# Side-chain swaps in a minibinder against an MmcQ/YjbR family protein

The surface that the binder covered on its target, an MmcQ/YjbR family DNA-binding protein from Campylobacterota, was formed mainly by loops and strands. It mixed exposed hydrophobic side chains with numerous lysines, and the 73-residue minibinder laid two helices across it. All structures and binding outcomes described here were computational predictions, and none came from an experiment.

Target sequence: MNLEQLENILNSKKGSTKEYPFGDDVAVFKVINKMFALVLWRELPLKINLKCLPTDAKIYREIYKCVKPGYHMNKKHWNTITIDDTIKDEIVIDMINESYHLVVCKLTKKEKNDLQHHI

Starting binder sequence: PSFEERRRLRRELRELTENIPHNRRLLREYREMLRRSSSESTRDSLLELIEEAIESIPESKREYREAARELAQ

The two are predicted to dock like this:
Amino acid sequence: MNLEQLENILNSKKGSTKEYPFGDDVAVFKVINKMFALVLWRELPLKINLKCLPTDAKIYREIYKCVKPGYHMNKKHWNTITIDDTIKDEIVIDMINESYHLVVCKLTKKEKNDLQHHI
Amino acid sequence: PSFEERRRLRRELRELTENIPHNRRLLREYREMLRRSSSESTRDSLLELIEEAIESIPESKREYREAARELAQ
């Protein structure tokens, strides 16, 4: 999976916006102003930080060599995935969807309503 | 608890002990970045990270106490 493909997936999430709040090296994707993905796009291979349930995060780190505790992030809730040939694109897409859903689930009722109607 | 369960609990306790100082280091880093920031987007993003790190410390302490209690059985 290349950068263009990864960004197309991230941008396809309803209400997704891309920002660079920490400088040019990290593209931050948000939904209702909450981060759900951070792309280290200058890395080769690409790296992405994704939010994850703590128990699932530990499991993924054991199954996938390319999954490590979140870089510069809370290691309990975030993983860093190196998008290399050792992980299938479908798995990365599933992790993106999980991260997005975790963030959306914690939105207020008003924020969820705003997401449904106008974003 | 079984020998294997005690080994798992000890590993968990070590991980939790590492998580607390890690989150404190993150807080220090995020706060310094916040002091340098003038952008509203940067401030909002840092405040989200700061809140997560702050909340994770008491969560880790509670989990530590529970695992320690279970190990003491």

Helix 1 of the binder met the target's His72, Met73 and Lys75. Helix 2 ran from the target's Glu19, over Pro21, Phe22 and Met35, to Lys51, Trp78, Asn74 and Lys76. At each step, a script swapped binder residues in the best design up to that point, called the reference, and the variant was compared with it.

## 1. Leu49→Val + Glu59→Ala

Leu49→Val + Glu59→Ala, both in helix 2, lowered predicted affinity. Leu49 had rested against the target's Phe22 and Met35, and Glu59 had formed a salt bridge with its Lys76. The variant could not be placed reliably, so its contacts were unknown. Valine has less reach than leucine and alanine has no charge, so either swap could have been responsible.

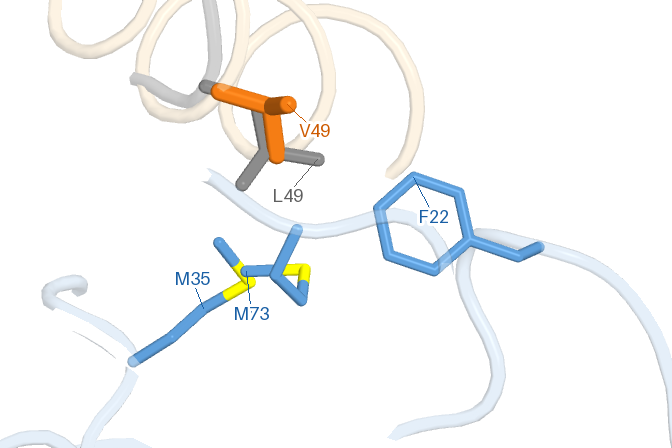
Leu49→Val near the target's Phe22, Met35 and Met73, with the old side chain gray, the new one orange and target residues blue. Here and below, any dashes link polar atoms that lie close in one sampled model; the text follows the consensus of the predictions, so the two can differ.

## 2. Met33→Glu + Arg36→Ala + Glu63→Asp + Glu70→Arg

With Met33→Glu + Arg36→Ala + Glu63→Asp + Glu70→Arg, predicted affinity was essentially unchanged, and the reference was kept. Binder positions 36 and 70 made no lasting contact before or after, and position 33 gave up only a faint touch on the target's Phe22. The shorter Asp63 still paired with the target's Lys76. Elsewhere, binder Glu15 lost its salt bridge to target Lys58 at no evident cost.

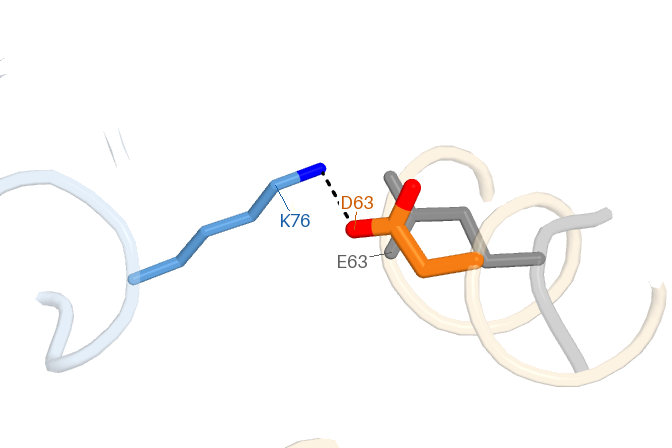
Glu63→Asp beside the target's Lys76.

## 3. Ser45→Tyr + Glu63→Gln

Ser45→Tyr + Glu63→Gln left predicted affinity much lower. Ser45, in helix 2, had nestled against the target's Pro21 and Phe22 and hydrogen-bonded to its Lys30. No dependable binding mode emerged for the variant. A tyrosine ring may have been too large for that space, although the neutral Gln63 also ruled out the salt bridge to target Lys76.

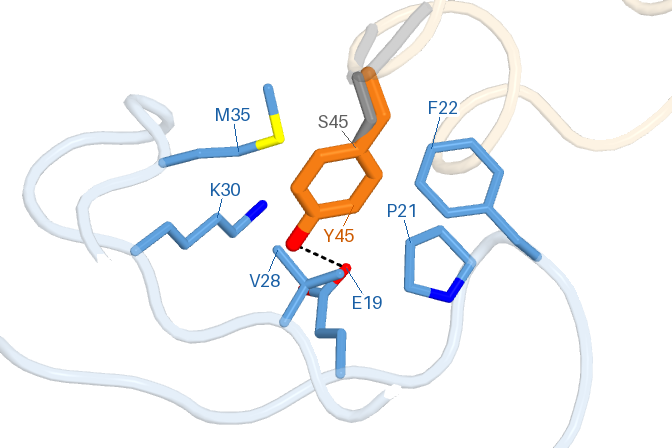
Ser45→Tyr among the target's Pro21, Phe22, Lys30 and Met35.

## 4. Asn23→Gly + Ser45→Ile + Glu48→Arg + Ser56→Ala

After Asn23→Gly + Ser45→Ile + Glu48→Arg + Ser56→Ala, predicted affinity fell sharply. Glu48 had lain against the target's Lys34 and Met35, hydrogen-bonding to the Met35 backbone, while Ser56 had bonded to target Asn74 and Asn23 had brushed it. The variant's position was unresolved. Plausible causes included a branched side chain crowding position 45, a positive charge beside target Lys34, and glycine loosening helix 1.

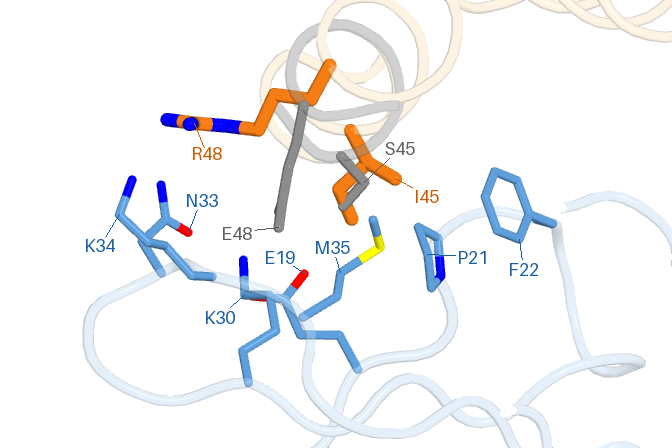
Ser45→Ile and Glu48→Arg with the target's Pro21, Phe22, Lys30, Lys34 and Met35.

## 5. Leu27→Ile + Ser56→Val

Leu27→Ile + Ser56→Val gave a much higher predicted affinity, and this variant became the reference. In helix 2, the hydrogen bond from Ser56 to target Asn74 gave way to Val56 fitting against both Asn74 and Lys76. Binder Leu26 also reached Asn74, while the salt bridge from binder Glu15 to target Lys58 disappeared.

An exposed hydrogen bond often adds little because water offers the same partnership, whereas valine can cover the nonpolar stem of a lysine. Position 27 stayed clear of the target, making Val56 the likelier source of the gain, though the swaps were not separated.

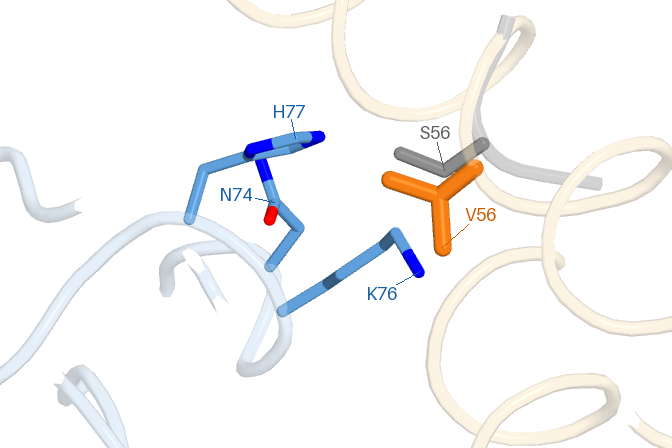
Ser56→Val next to the target's Asn74, Lys76 and His77.

## 6. Asn23→Ser + Ser45→Pro + Glu52→Gln + Glu63→Arg

Under Asn23→Ser + Ser45→Pro + Glu52→Gln + Glu63→Arg, predicted affinity dropped far below that of the reference. Glu52 had formed a salt bridge with the target's Lys51 and a hydrogen bond with its Trp78, and Glu63 had paired with its Lys76. The complex was too uncertain to interpret, but neither replacement could retain a salt bridge to lysine. Proline also lacks the hydroxyl of Ser45 and may have distorted helix 2.

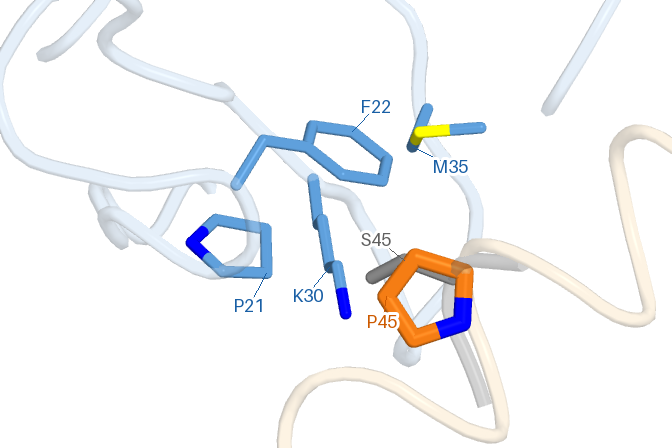
Ser45→Pro facing the target's Pro21, Phe22, Lys30 and Met35.

## 7. Ser41→Lys + Ala53→Asn

Ser41→Lys + Ala53→Asn made no appreciable difference to predicted affinity and was not carried forward. Ser41 had hydrogen-bonded to the target's Glu19; lysine lay against that residue without forming a salt bridge, despite their opposite charges. Asn53, like alanine, only grazed target Asn74. Binder Leu49 gained contact with target Met73 as binder Leu26 lost Asn74, suggesting a roughly even exchange.

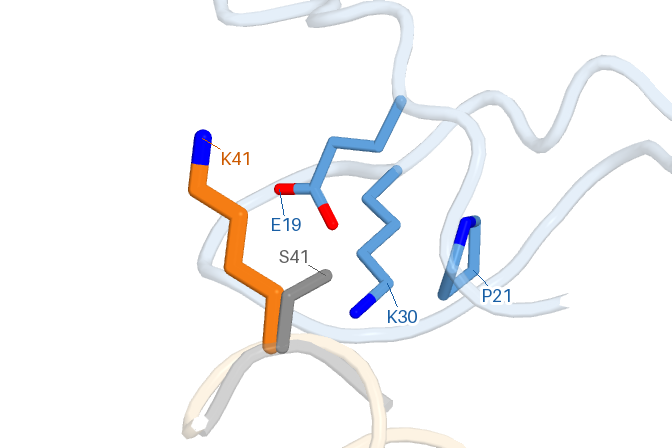
Ser41→Lys near the target's Glu19, Pro21 and Lys30.

## 8. His22→Trp + Glu52→Phe + Val56→Leu + Glu59→Gln

The combination His22→Trp + Glu52→Phe + Val56→Leu + Glu59→Gln greatly lowered predicted affinity. His22, in helix 1, had bonded to the backbone of target Met73 and leaned on Lys75, while Val56 and Glu59 had both touched target Lys76. No trustworthy arrangement was found for the variant. Phenylalanine could not reproduce the polar bonds of Glu52 to target Lys51 and Trp78, and the larger side chains at 22 and 56 may have fitted poorly.

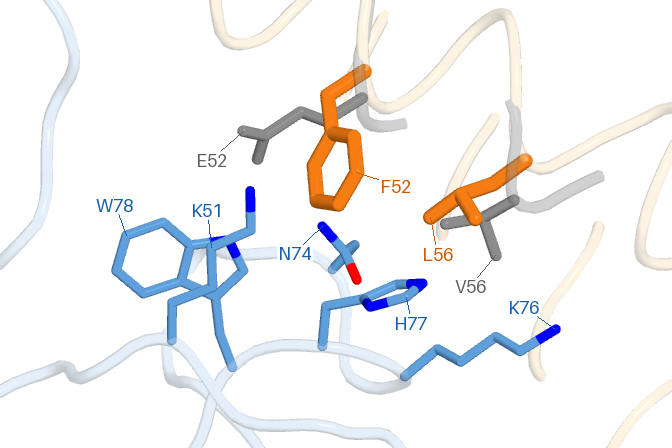
Glu52→Phe and Val56→Leu with the target's Lys51, Asn74, Lys76 and Trp78.

## 9. Met33→Leu + Asp44→Met + Ser45→Leu + Glu48→Leu

Met33→Leu + Asp44→Met + Ser45→Leu + Glu48→Leu brought a steep decline in predicted affinity. Met44 lost the hydrogen bond that aspartate had made to target Asn33. Leu45 touched the target's Pro21, Lys30 and Met35, but lost Phe22 and the bond to Lys30. Leu48 kept target Lys34 but lost Met35, including the backbone bond.

Binder Thr42 also let go of the target's Pro21 backbone, and Leu33 missed Phe22, although binder Leu49 gained Met73. Added hydrophobic bulk apparently could not replace the hydrogen bonds along this part of helix 2.

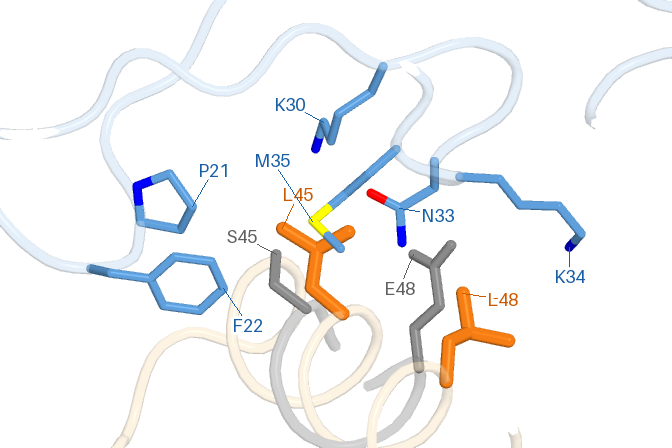
Ser45→Leu and Glu48→Leu against the target's Pro21, Phe22, Lys30, Lys34 and Met35.

## 10. Leu16→Ala + Asn23→Asp

For Leu16→Ala + Asn23→Asp, both in helix 1, predicted affinity held steady, and the reference stood. Position 16 remained out of contact. Asp23 came marginally within reach of the target's Lys75 as well as Asn74, but formed no bond. The salt bridge between binder Glu15 and target Lys58 returned without evident benefit, again suggesting that it mattered little.

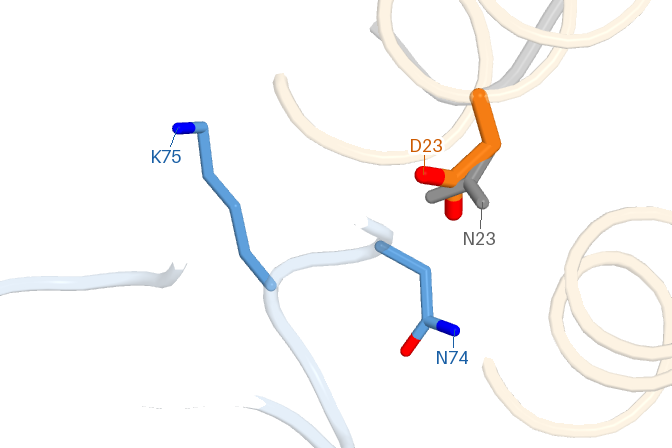
Asn23→Asp beside the target's Asn74 and Lys75.

## 11. His22→Trp + Leu26→Asn + Ser41→Tyr + Glu63→Tyr

His22→Trp + Leu26→Asn + Ser41→Tyr + Glu63→Tyr resulted in far lower predicted affinity. Leu26 had covered the target's His72, Met73 and Asn74, a role to which a small polar amide seemed ill suited. The other swaps put aromatic rings where the binder had bonded to the target's Met73 backbone, Glu19 and Lys76. With no credible model of the complex, their effects could not be distinguished.

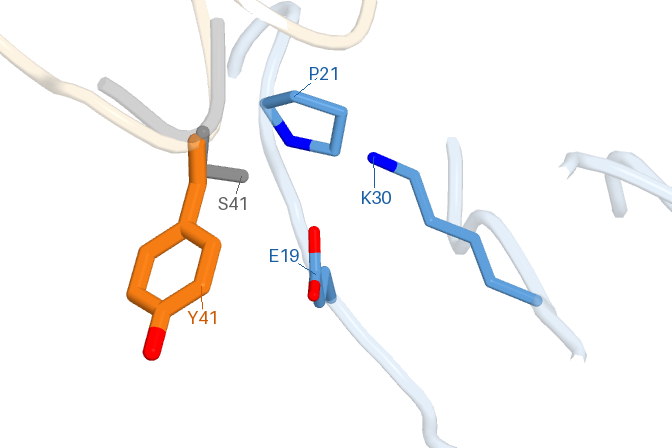
Ser41→Tyr near the target's Glu19, Pro21 and Lys30.

## 12. Leu26→Glu + Leu46→Lys + Leu49→Met + Glu63→Val

With Leu26→Glu + Leu46→Lys + Leu49→Met + Glu63→Val, predicted affinity was again much lower. These leucines had supplied hydrophobic contact with the target: Leu26 around Met73, Leu46 on Phe22, and Leu49 on Phe22 and Met35. The variant found no well-defined place on the surface. Burying charges at 26 and 46 would probably have been costly, and Val63 could not form a salt bridge with target Lys76.

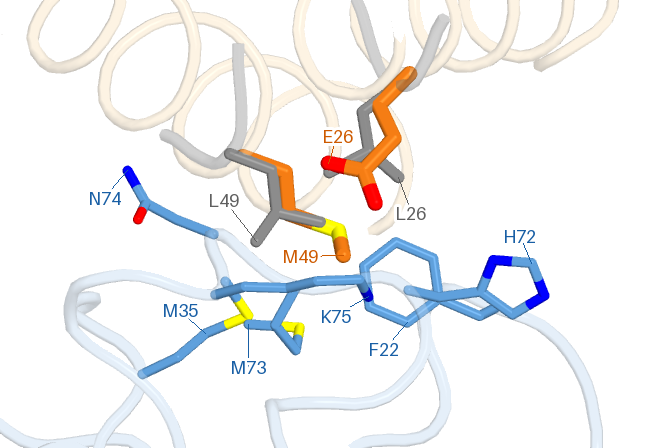
Leu49→Met and Leu26→Glu with the target's Phe22, Met35, His72 and Met73.

## 13. Ser41→Lys + Glu70→Arg

Ser41→Lys + Glu70→Arg left predicted affinity about level, so neither swap was kept. As in step 7, Lys41 traded the serine's hydrogen bond for simple contact with target Glu19. Position 70, near the end of helix 2, stayed away from the target with either charge.

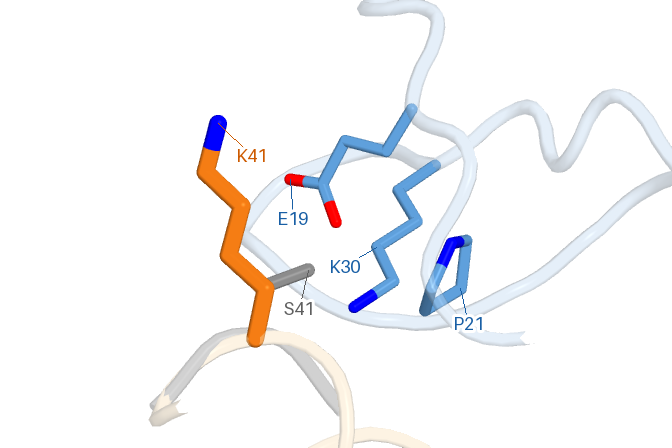
Ser41→Lys alongside the target's Glu19, Pro21 and Lys30.

## 14. Arg6→Ala + Asn23→Asp + Ala53→Asn + Glu63→Asp

Arg6→Ala + Asn23→Asp + Ala53→Asn + Glu63→Asp raised predicted affinity, and all four swaps passed into the reference. Where Asn23 had only skimmed target Asn74, Asp23 settled against it and hydrogen-bonded to the Lys75 backbone. Asp63 kept the salt bridge to target Lys76, Asn53 remained marginal, and position 6 made no contact. The binder's Glu12, Asn19 and Leu49 gained the target's Lys58, Lys75 and Met73, respectively, while its Leu26 lost Asn74.

The swaps at 23, 53 and 63 had each appeared in variants with unchanged predicted affinity. The gain may therefore have come from their combination, or indirectly from Arg6→Ala.

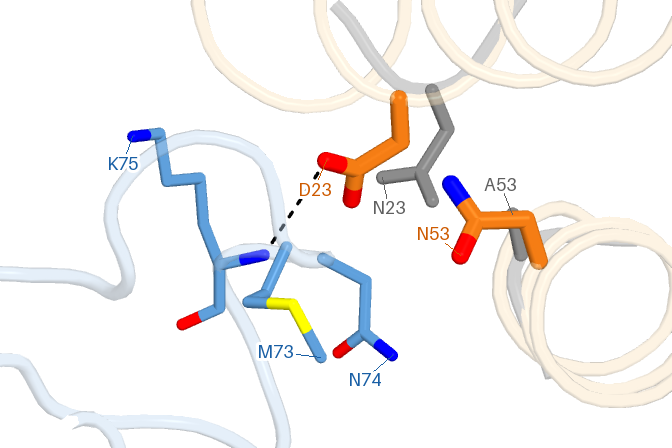
Asn23→Asp and Ala53→Asn by the target's Met73, Asn74 and Lys75.

## 15. Glu29→Val + Leu49→Tyr + Val56→Asn + Ser60→Tyr

Following Glu29→Val + Leu49→Tyr + Val56→Asn + Ser60→Tyr, predicted affinity sank markedly. Leu49 had bridged the target's Phe22, Met35 and Met73, and Val56 had fitted against its Asn74, Lys76 and His77, whereas Glu29 and Ser60 had been peripheral. The variant's placement was unreliable. Tyrosine may have been the wrong shape for the Leu49 site, and asparagine too polar for that of Val56.

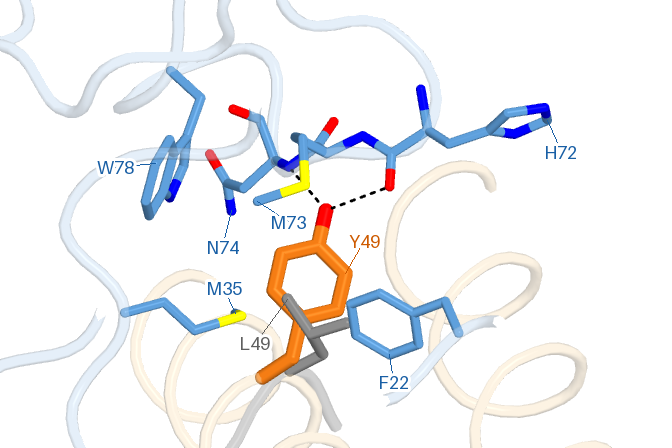
Leu49→Tyr among the target's Phe22, Met35, Met73 and Trp78.

## 16. Asp23→Glu + Leu26→Ala + Glu52→Asp + Glu59→Arg

Asp23→Glu + Leu26→Ala + Glu52→Asp + Glu59→Arg lowered predicted affinity by a wide margin. Glu23 and Ala26 both lost hold of the target loop from His72 to Lys75. Asp52 only brushed the target's Asn74 and Trp78, without the Lys51 salt bridge or the Trp78 hydrogen bond. Arg59 still touched target Lys76 and bonded to His77, but lost the salt bridge glutamate had made to Lys76. The swaps at 23 and 52 conserved charge, so their lost contacts suggested that length mattered too.

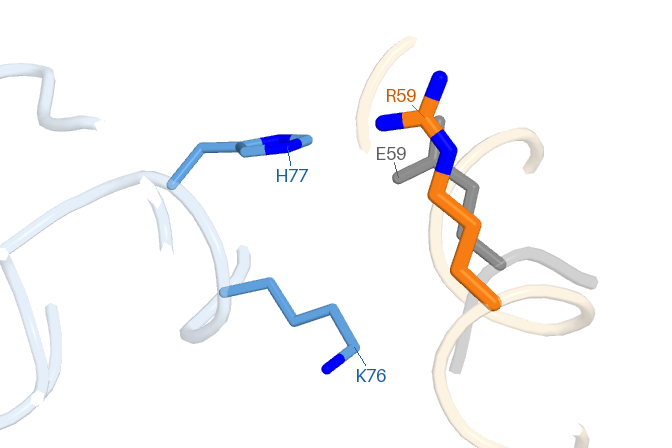
Glu59→Arg next to the target's Lys76 and His77.

## 17. Ser41→Lys + Lys61→His

Ser41→Lys + Lys61→His produced no clear change in predicted affinity, and the reference was retained. Lys41 once more lay against target Glu19 in place of a hydrogen bond, and position 61 in helix 2 stayed out of the interface. The serine's bond thus appeared replaceable.

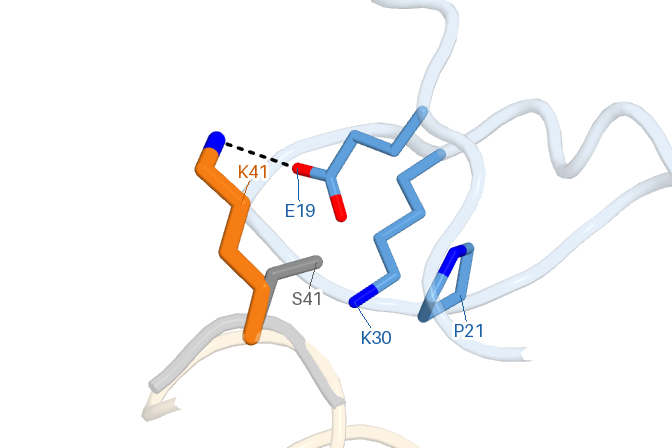
Ser41→Lys with the target's Glu19, Pro21 and Lys30.

## The resulting design and the target's preferences

The best design was that of step 14, which carried Arg6→Ala + Asn23→Asp + Leu27→Ile + Ala53→Asn + Ser56→Val + Glu63→Asp. Its interface was modelled with confidence, and its predicted affinity was much higher than that of the starting binder.

Final binder sequence: PSFEEARRLRRELRELTENIPHDRRLIREYREMLRRSSSESTRDSLLELIEENIEVIPESKRDYREAARELAQ

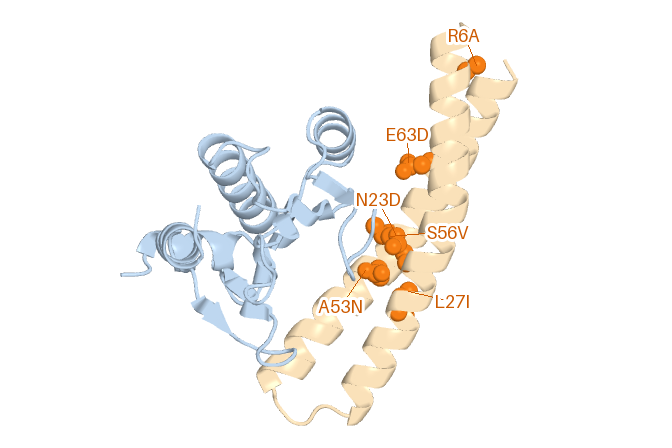
The whole final complex, with the target pale blue, the binder pale orange and side chains that differ from the start as orange spheres.

Because swaps always came in groups, preferences at single positions remained inferences. The predictions favored leucines at binder positions 26, 46 and 49 over the target's Phe22, Met35 and Met73, and a compact valine at 56 against its Asn74, Lys76 and His77. They also favored a small serine at 45: every variant that replaced it had much lower predicted affinity.

Around this core, the predictions favored acids of suitable length: binder Glu48 at target Lys34 and Met35, Glu52 at Lys51 and Trp78, and Glu59 with either acid at 63 for Lys76. The binder's His22 and Asp23 suited the target loop around Lys75, while its Thr42 and Asp44 supplied hydrogen bonds to the Pro21 backbone and Asn33. Position 41 tolerated lysine, and positions away from the interface accepted varied side chains. The changes to avoid, as far as the predictions showed, were bulk or proline at 45, polar or reshaped replacements for the core leucines and valine, and neutral or positive residues in place of the acids facing the target's lysines.